Editing a nanobody against a chagasin domain protein

The target was the proteinase inhibitor I42 chagasin domain-containing protein of Methanocella arvoryzae.

Target sequence: MYSNNNQNYNVKFMTTIAGLGSNGQVLEIHLRERLEIRLPESRISGYMWKYHEPGCPRLQLEDSDYREKGEARFTGLGERWWRFNAIATGECRLVFSLIRPWSAPSQEYFIVVRVS

Starting nanobody, numbered sequentially rather than by an antibody scheme: QVQLQESGGGLVQAGGSLRLSCAVSGSGFTIALVDWYRQAPGKQRELVASLHRRVSPDYADSVKGRFTITRDNAKNTVYLQMNSLKPEDTAVYYCHARVKFSGLPYAIFSYWGQGTQVTVSS

Structure prediction before any mutation:
């Protein structure tokens, strides 16, 4: 594999992980870094996290999926995750809602992201 | 529980001013984020102003420089000062609060007010 300064800079750029503990907070990341939001979700509860798009032009959604946790595989417990790439400097907000049909949203998650 | 009550709407001539209030009642919570939205007949609800504890207020381009969002922490009340009003500002204005309860450190819950009508006549 050919290595150069761009590949070395990409290896140095971090992925910041944010979960429920960061709810309502301000996070600072750098241009070209990644942010991964991880939120707990039970596959059998009927509740699902919804990411509100288009959220922020400074963060490009790269991928999202659901993952079951090993110790809870028989109960359907796991987490939903979203991975974003910081593509422009500035400040913006990501908002997620935990939704089930015929019910009011049970809770929300939001984070303010500053890209520098 | 948490309830939001808007007030201060009414009829005003173009060029005039109004101050909307959003009183947030209840206990055991802190306000993490407050937004003002508006919805004109036949249009989608749009964000007008947003206030987070740790960042400068943000405004829609259509109201920037004319509207100011502020908060009185002692009264748990959020204000929208609307100056230089235009007929295009005519809408029902809603406040929307995102709160954290002291016993639920990881969850945020959101609440809407019922809205207050603002009518700007030419």
């Amino acid at each position: 594999m050919y290595s150069n300064n761009n590949q070395n800079y990409n290896v140095k750029f971090m992925t910041t992980i944010a979960g429920l503990g960061s709810n309502g907070q301000v996070l600072e990341i750098h241009l070209r870094e990644r942010l991964e939001i991880r939120l707990p979700e039970s596959r059998i509860s009927g509740y699902m996290w919804k990411y509100h798009e288009p959220g922020c032009p400074r963060l490009q959604l790269e991928d999202s999926d659901y993952r079951e946790k090993g110790e809870a595989r028989f109960t359907g417990l796991g987490e939903r995750w979203w991975r974003f790439n910081a593509i422009a400097t500035g400040e913006c907000r990501l908002v997620f809602s935990l939704i089930r049909p015929w019910s009011a949203p049970s809770q929300e998650y939001f984070i303010v992201v500053r890209v520098s | 529980q948490v309830q939001l009550q808007e007030s201060g709407g009414g009829l005003v001539q173009a060029g005039g001013s109004l101050r909307l209030s959003c009183a947030v009642s209840g206990s055991g919570f802190t306000i993490a984020l407050v937004d003002w939205y508006r919805q004109a007949p036949g249009k989608q609800r749009e964000l007008v102003a947003s206030l987070h504890r740790r960042v400068s207020p943000d405004y829609a381009d259509s109201v920037k420089g004319r509207f100011t969002i502020t908060r009185d922490n002692a009264k748990n009340t959020v204000y929208l000062q609307m100056n230089s009003l235009k007929p295009e500002d005519t809408a029902v204005y809603y406040c929307h609060a995102r709160v954290k309860f002291s016993g639920l450190p990881y969850a945020i819950f959101s609440y809407w007010g019922q809205g207050t009508q603002v009518t700007v006549s030419s």

All structures and binding outcomes described here were predicted by a model, not measured.

With R98F in place, the first candidate was predicted to outbind the starting design. In the binder's CDR3, R98 had formed a salt bridge with target E108 but lay near the like charge of target R93. Phenylalanine packed against target V95, E108 and F110, and better packing with less repulsion probably outweighed the lost bridge. This candidate became the incumbent.

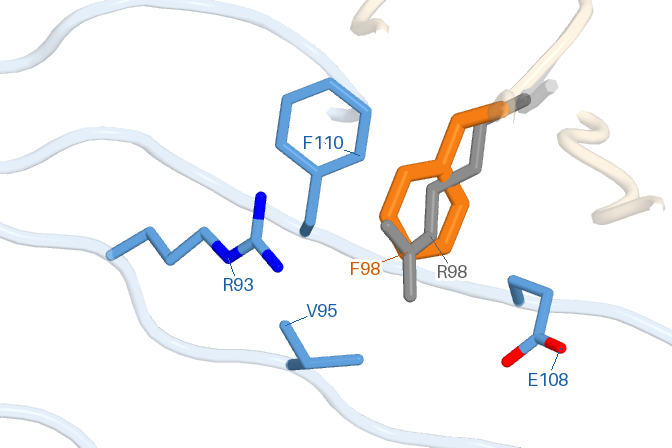
R98F beside target R93, V95, E108 and F110, with the old side chain gray, the new one orange and target residues blue. Here and below, any dashes link polar atoms that lie close in one sampled model; some don't hold up in repeat predictions, and the text doesn't count them.

Edited by H52Y+F98H+I108Q+S110K, the binder was expected to bind far less strongly, and the candidate was dropped. It could not be placed reliably on the target. Binder H52, F98 and I108 had all touched target F110, so disturbing that hydrophobic cluster was a plausible cause.

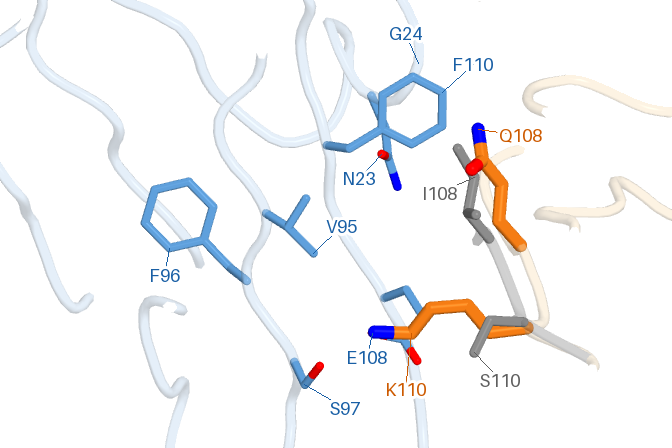
I108Q and S110K, laid onto the earlier design's pose, near target N23, E108 and F110.

Predicted affinity improved with D58R+Y106N+I108V+S110R, giving a new incumbent. Binder position 58, previously without a steady contact, gained a salt bridge to target E91, while position 110 exchanged a hydrogen bond to target E108 for a salt bridge. The smaller V108 kept the isoleucine's contacts, and N106 still met target L20 and N23 but no longer G21. Binder Y37 lost a hydrogen bond to target R93. The new charge pairs offered a likely explanation, although no edit was tested alone.

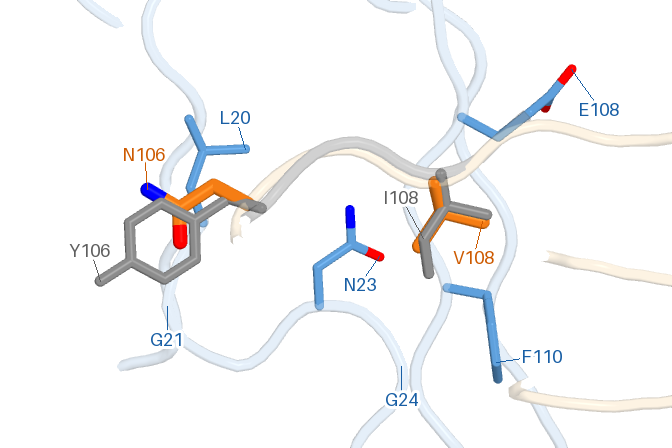
I108V and Y106N with target L20, G21, N23, E108 and F110.

With K100R, the modelled binder roughly matched the incumbent, which was retained. Lysine and arginine each donated a hydrogen bond to the backbone of target N23, so either seemed adequate in this part of CDR3. Binder R54 lost its hydrogen bond to target Q25 without evident cost.

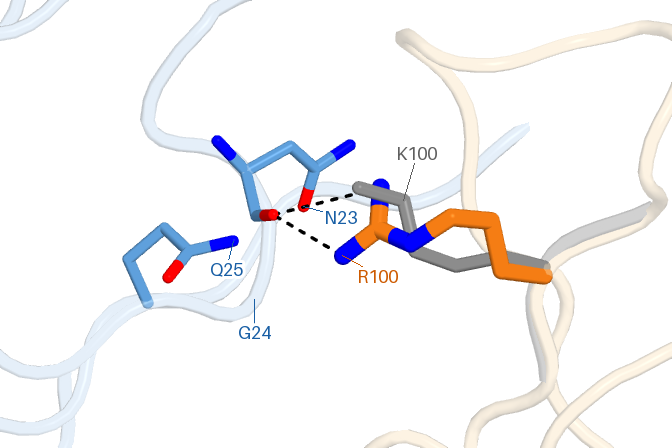
K100R beside target N23, G24 and Q25.

After D35N, the binder was predicted to bind much more weakly, and the edit was rejected. D35 in CDR1 had formed a salt bridge with target R93, and the candidate had no dependable pose. Because asparagine is close to aspartate in size but neutral, the result pointed to a need for the charge.

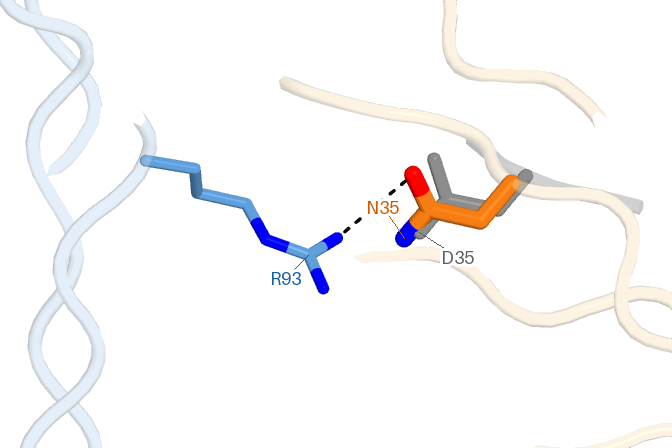
D35N beside target R93.

Computed affinity was essentially unaltered by A32I, so alanine stayed. The larger CDR1 side chain still packed on target F110 and also reached G24, while binder R110 lost its salt bridge to target E108. There seemed to be room for a larger nonpolar group, but no net benefit.

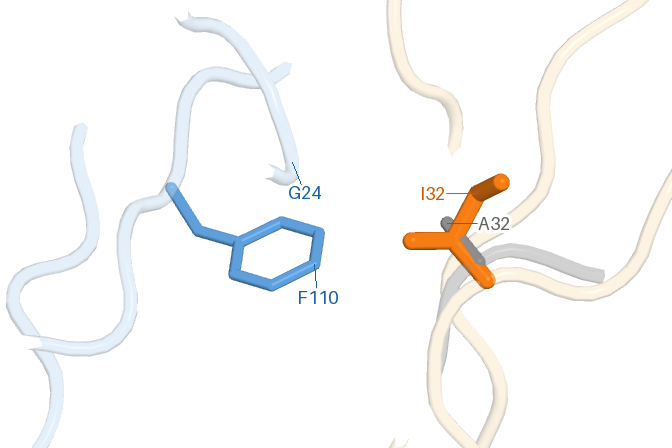
A32I with target G24 and F110.

Carrying V108K, the binder underperformed the incumbent in the prediction. This CDR3 valine had packed against target N23, E108 and F110 and paired its backbone with that of E108. Lysine kept those contacts and hydrogen-bonded to the backbone of target N23, but binder K100 lost its own bond there. The edit apparently swapped one donor for another while putting charge beside an aromatic ring, and it was not kept.

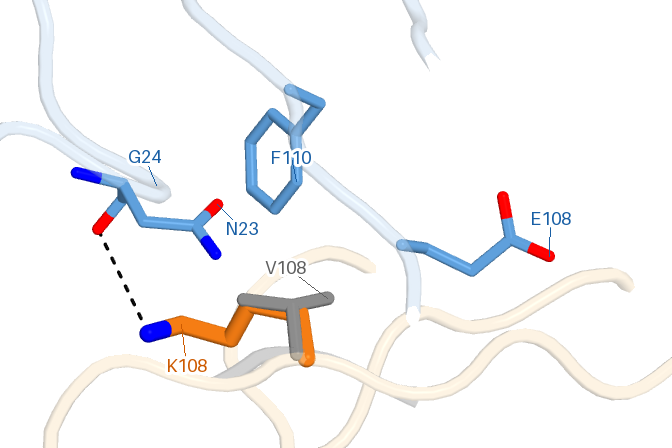
V108K among target N23, G24, E108 and F110.

Edited by D35E, the binder was expected to hold the target far less strongly, so aspartate remained. The salt bridge to target R93 survived, but binder L33 and S50 lost their contacts with that arginine. New hydrogen bonds from binder Y37 to target R93 and from the N106 backbone to target Q107 did not compensate. Together with D35N, this suggested that the site required the length of aspartate as well as its charge.

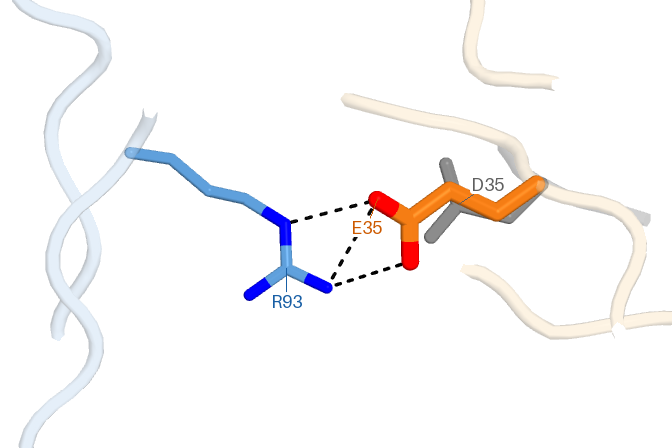
D35E beside target R93.

Predicted affinity fell sharply with V108Y, which was discarded. Tyrosine retained the valine's contacts and added target G24, yet binder K100 again lost its bond to target N23. Both lysine and tyrosine may have crowded that neighboring interaction, showing how an added contact can accompany a poorer fit.

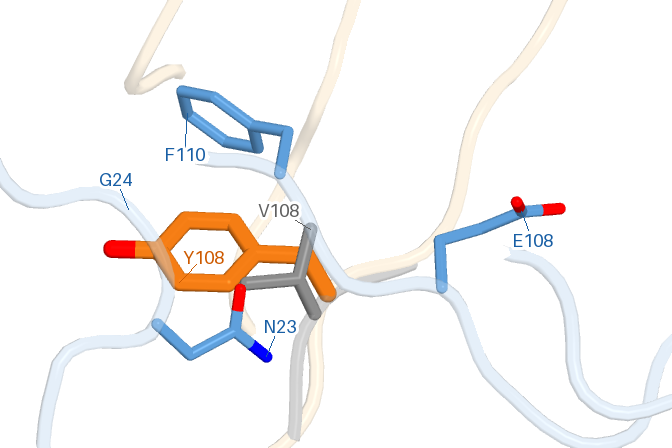
V108Y among target N23, G24, E108 and F110.

With D35N+V108A+F109Y+R110F in place, the binder was predicted to fall far short of the incumbent, and its placement was uncertain. The rejected set removed the charges that had paired with target R93 and E108. D35N had been very damaging alone, so little could be learned about its companions.

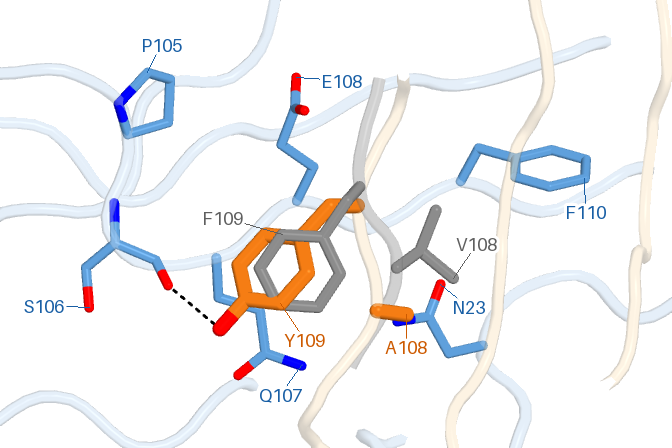
V108A and F109Y near target N23, S106, Q107, E108 and F110.

After F109Q, modelled binding was weaker, and phenylalanine was retained. Its ring in CDR3 had rested against target Q107, whereas glutamine hydrogen-bonded to the backbone of target S106. The adjacent binder R110 also lost its salt bridge. The ring's packing may have helped to seat this stretch of the loop.

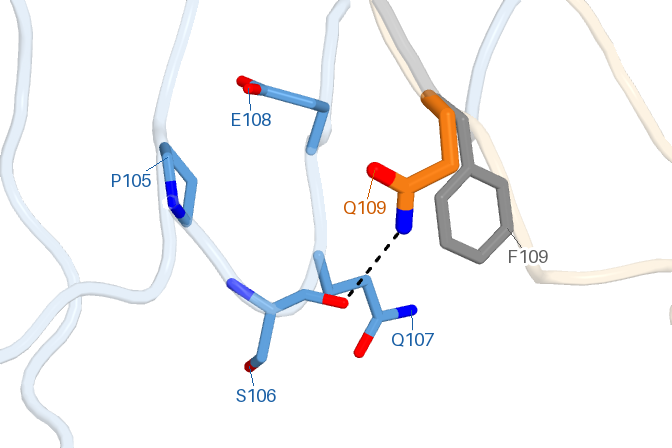
F109Q beside target P105, S106, Q107 and E108.

Computed affinity improved with R53P, and this candidate became the incumbent. Neither residue at this CDR2 position made a steady target contact, so contacts did not explain the gain. Proline restricts backbone motion and might have favored a suitable loop shape.

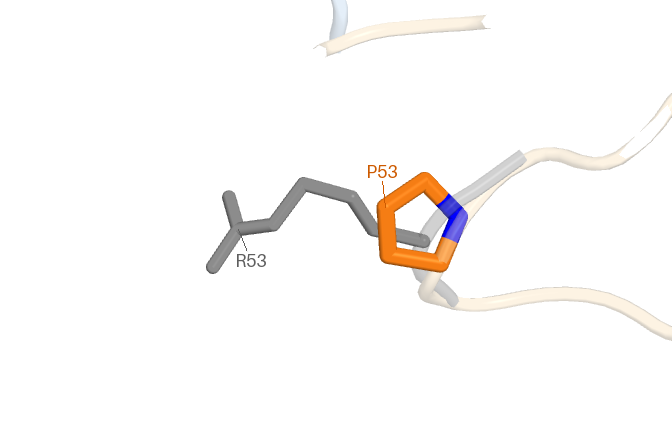
R53P, with no target residue near enough to be drawn.

With K100Y+N106D+F109S+R110Q, the binder was predicted to trail the incumbent by a wide margin and was set aside. No reliable complex emerged. The replaced CDR3 residues had engaged target L20, N23, Q107 and E108, and the edits both removed positive charge and added negative charge to a loop facing a glutamate. Their separate effects could not be resolved.

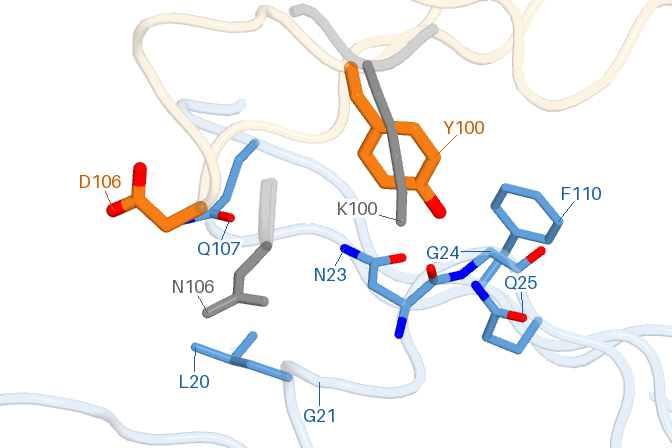
N106D and K100Y, laid onto the earlier design's pose, near target L20, G21, N23 and G24.

Edited by R54L, the binder was expected to bind about as strongly, and the incumbent stood. A hydrogen bond from CDR2 to target Q25 gave way to a glancing contact with target V26. As with K100R, the bond to Q25 appeared dispensable.

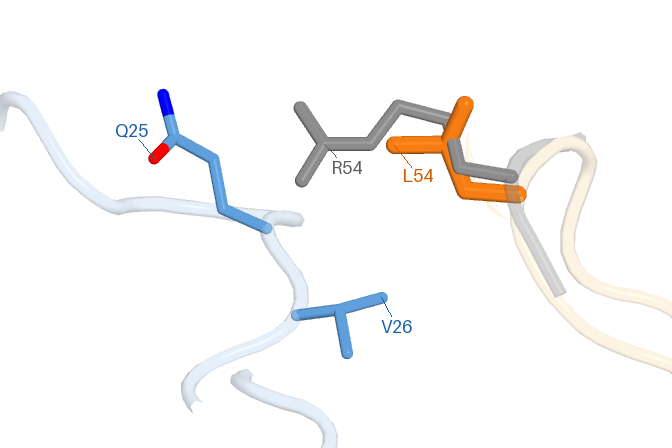
R54L beside target Q25 and V26.

Predicted affinity was reduced by A32N, which was not adopted. Like isoleucine earlier, asparagine kept the contact with target F110 and added G24. Since the two reached the same residues, polarity was the likelier problem: an amide is costly to shield from water without a hydrogen-bond partner.

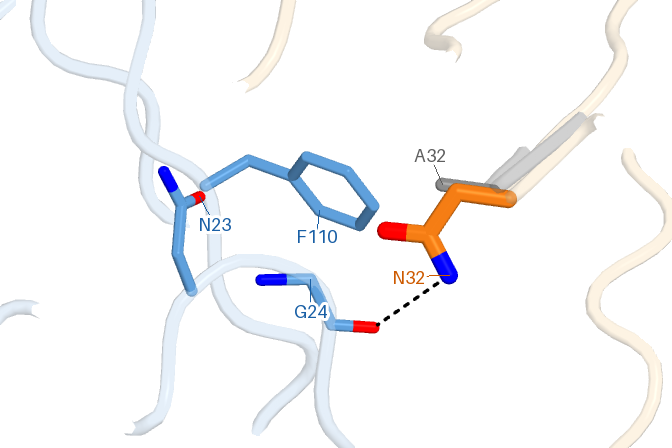
A32N with target N23, G24 and F110.

With S50A+F98L+A107V+R110F in place, the modelled binder did far worse than the incumbent, and no trustworthy pose was found. This discarded candidate lacked the hydroxyl that had bonded to target R93, the ring that had packed on target V95 and F110, and the charge that had paired with target E108. Any of these losses, or the added bulk beside target Q107, could have contributed.

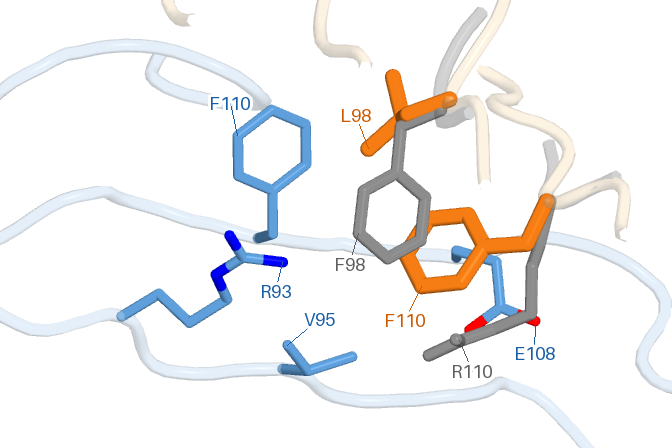
F98L and R110F, laid onto the earlier design's pose, near target R93, V95, E108 and F110.

After R58D+F98R+V108I+R110S, which restored starting residues, the binder was predicted to bind far less strongly. The pose shifted, and binder positions 58 and 110 lost their salt bridges to target E91 and E108. Binder R98 regained its bridge to E108 and I108 kept the valine's contacts, while H52 left target V26. The result supported keeping the earlier edits as a group.

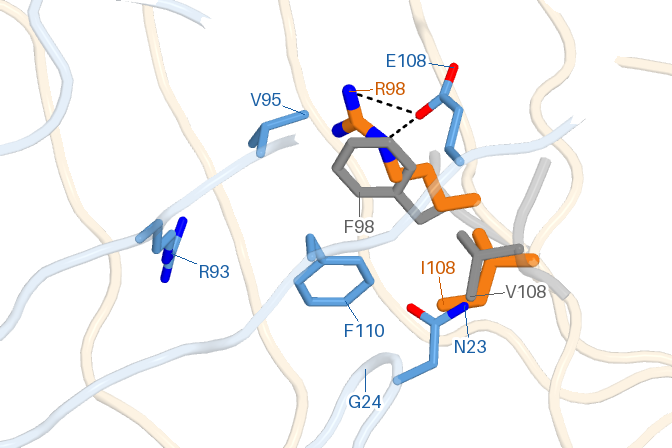
V108I and F98R among target N23, R93, V95, E108 and F110.

Computed affinity was severely compromised by R110Q, so arginine stayed. Glutamine still packed against target E108 but offered a neutral hydrogen bond in place of the salt bridge. This single edit suggested that positive charge mattered here. A32I had lost the same bridge with little effect, however, so nearby charge may have counted for more than an exact pairing.

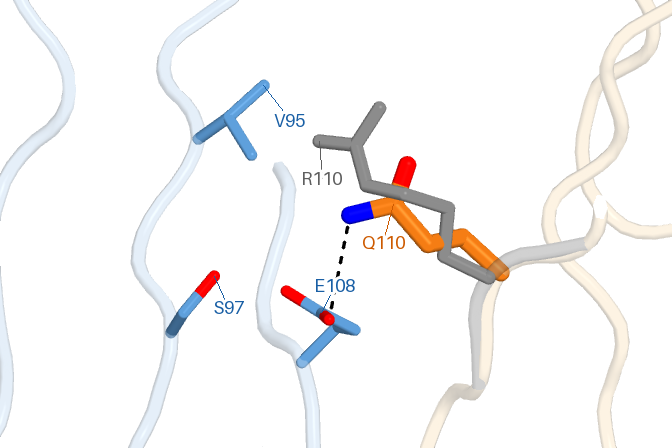
R110Q beside target V95, S97 and E108.

With L33T+R54K+R58M+F109L, the binder was predicted to underperform the incumbent and was rejected. Binder M58 packed on target E91, C92 and V112 but could not form the salt bridge, and T33 replaced packing on target R93 with a hydrogen bond. Binder K54 only brushed target V26, and L109 lost contact with target Q107. Despite some new contacts elsewhere, binder S50 and V108 lost their hydrogen bonds to target R93 and E108, respectively. No single edit could be blamed.

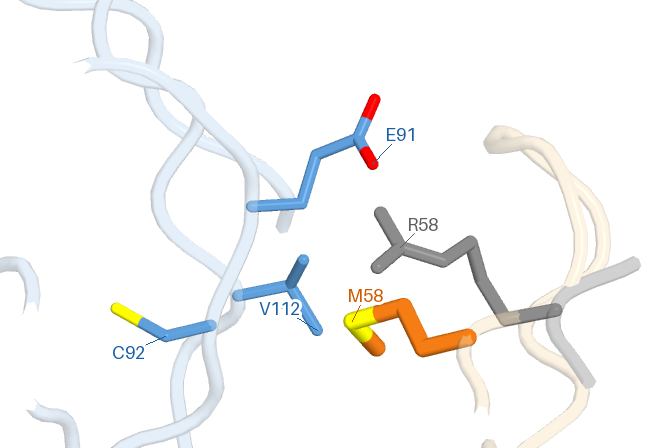
R58M beside target E91, C92 and V112.

The best design overall carried R53P+D58R+R98F+Y106N+I108V+S110R. It was predicted to bind far better than the starting nanobody, and its interface was modelled with confidence.

Final sequence: QVQLQESGGGLVQAGGSLRLSCAVSGSGFTIALVDWYRQAPGKQRELVASLHPRVSPRYADSVKGRFTITRDNAKNTVYLQMNSLKPEDTAVYYCHAFVKFSGLPNAVFRYWGQGTQVTVSS

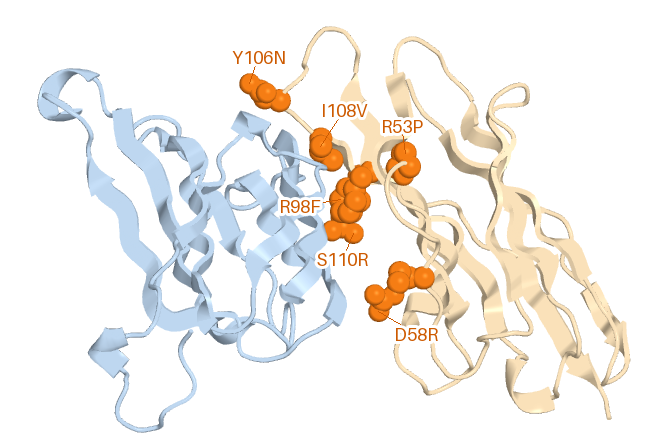
The final complex, with the target pale blue, the binder pale orange and side chains that differ from the start as orange spheres.

Taken together, the predictions favored a binder that combined nonpolar packing around target V95 and F110 with complementary charges nearby. For packing, they favored phenylalanine at binder position 98, a compact aliphatic residue at 108 with its backbone paired to target E108, a nonpolar residue at 32, and phenylalanine at 109 against target Q107. For charge, they favored aspartate at binder position 35 facing target R93, supported by L33 and S50, and arginine at 110 facing target E108. Arginine at 58, facing target E91, was supported only by combined edits. Proline was preferred at binder position 53, while 54 and 100 tolerated the single changes tried. The changes to avoid were neutralizing or lengthening binder D35, removing the charge at 110, placing long or bulky residues at 108, and introducing polar amides at 32 or 109.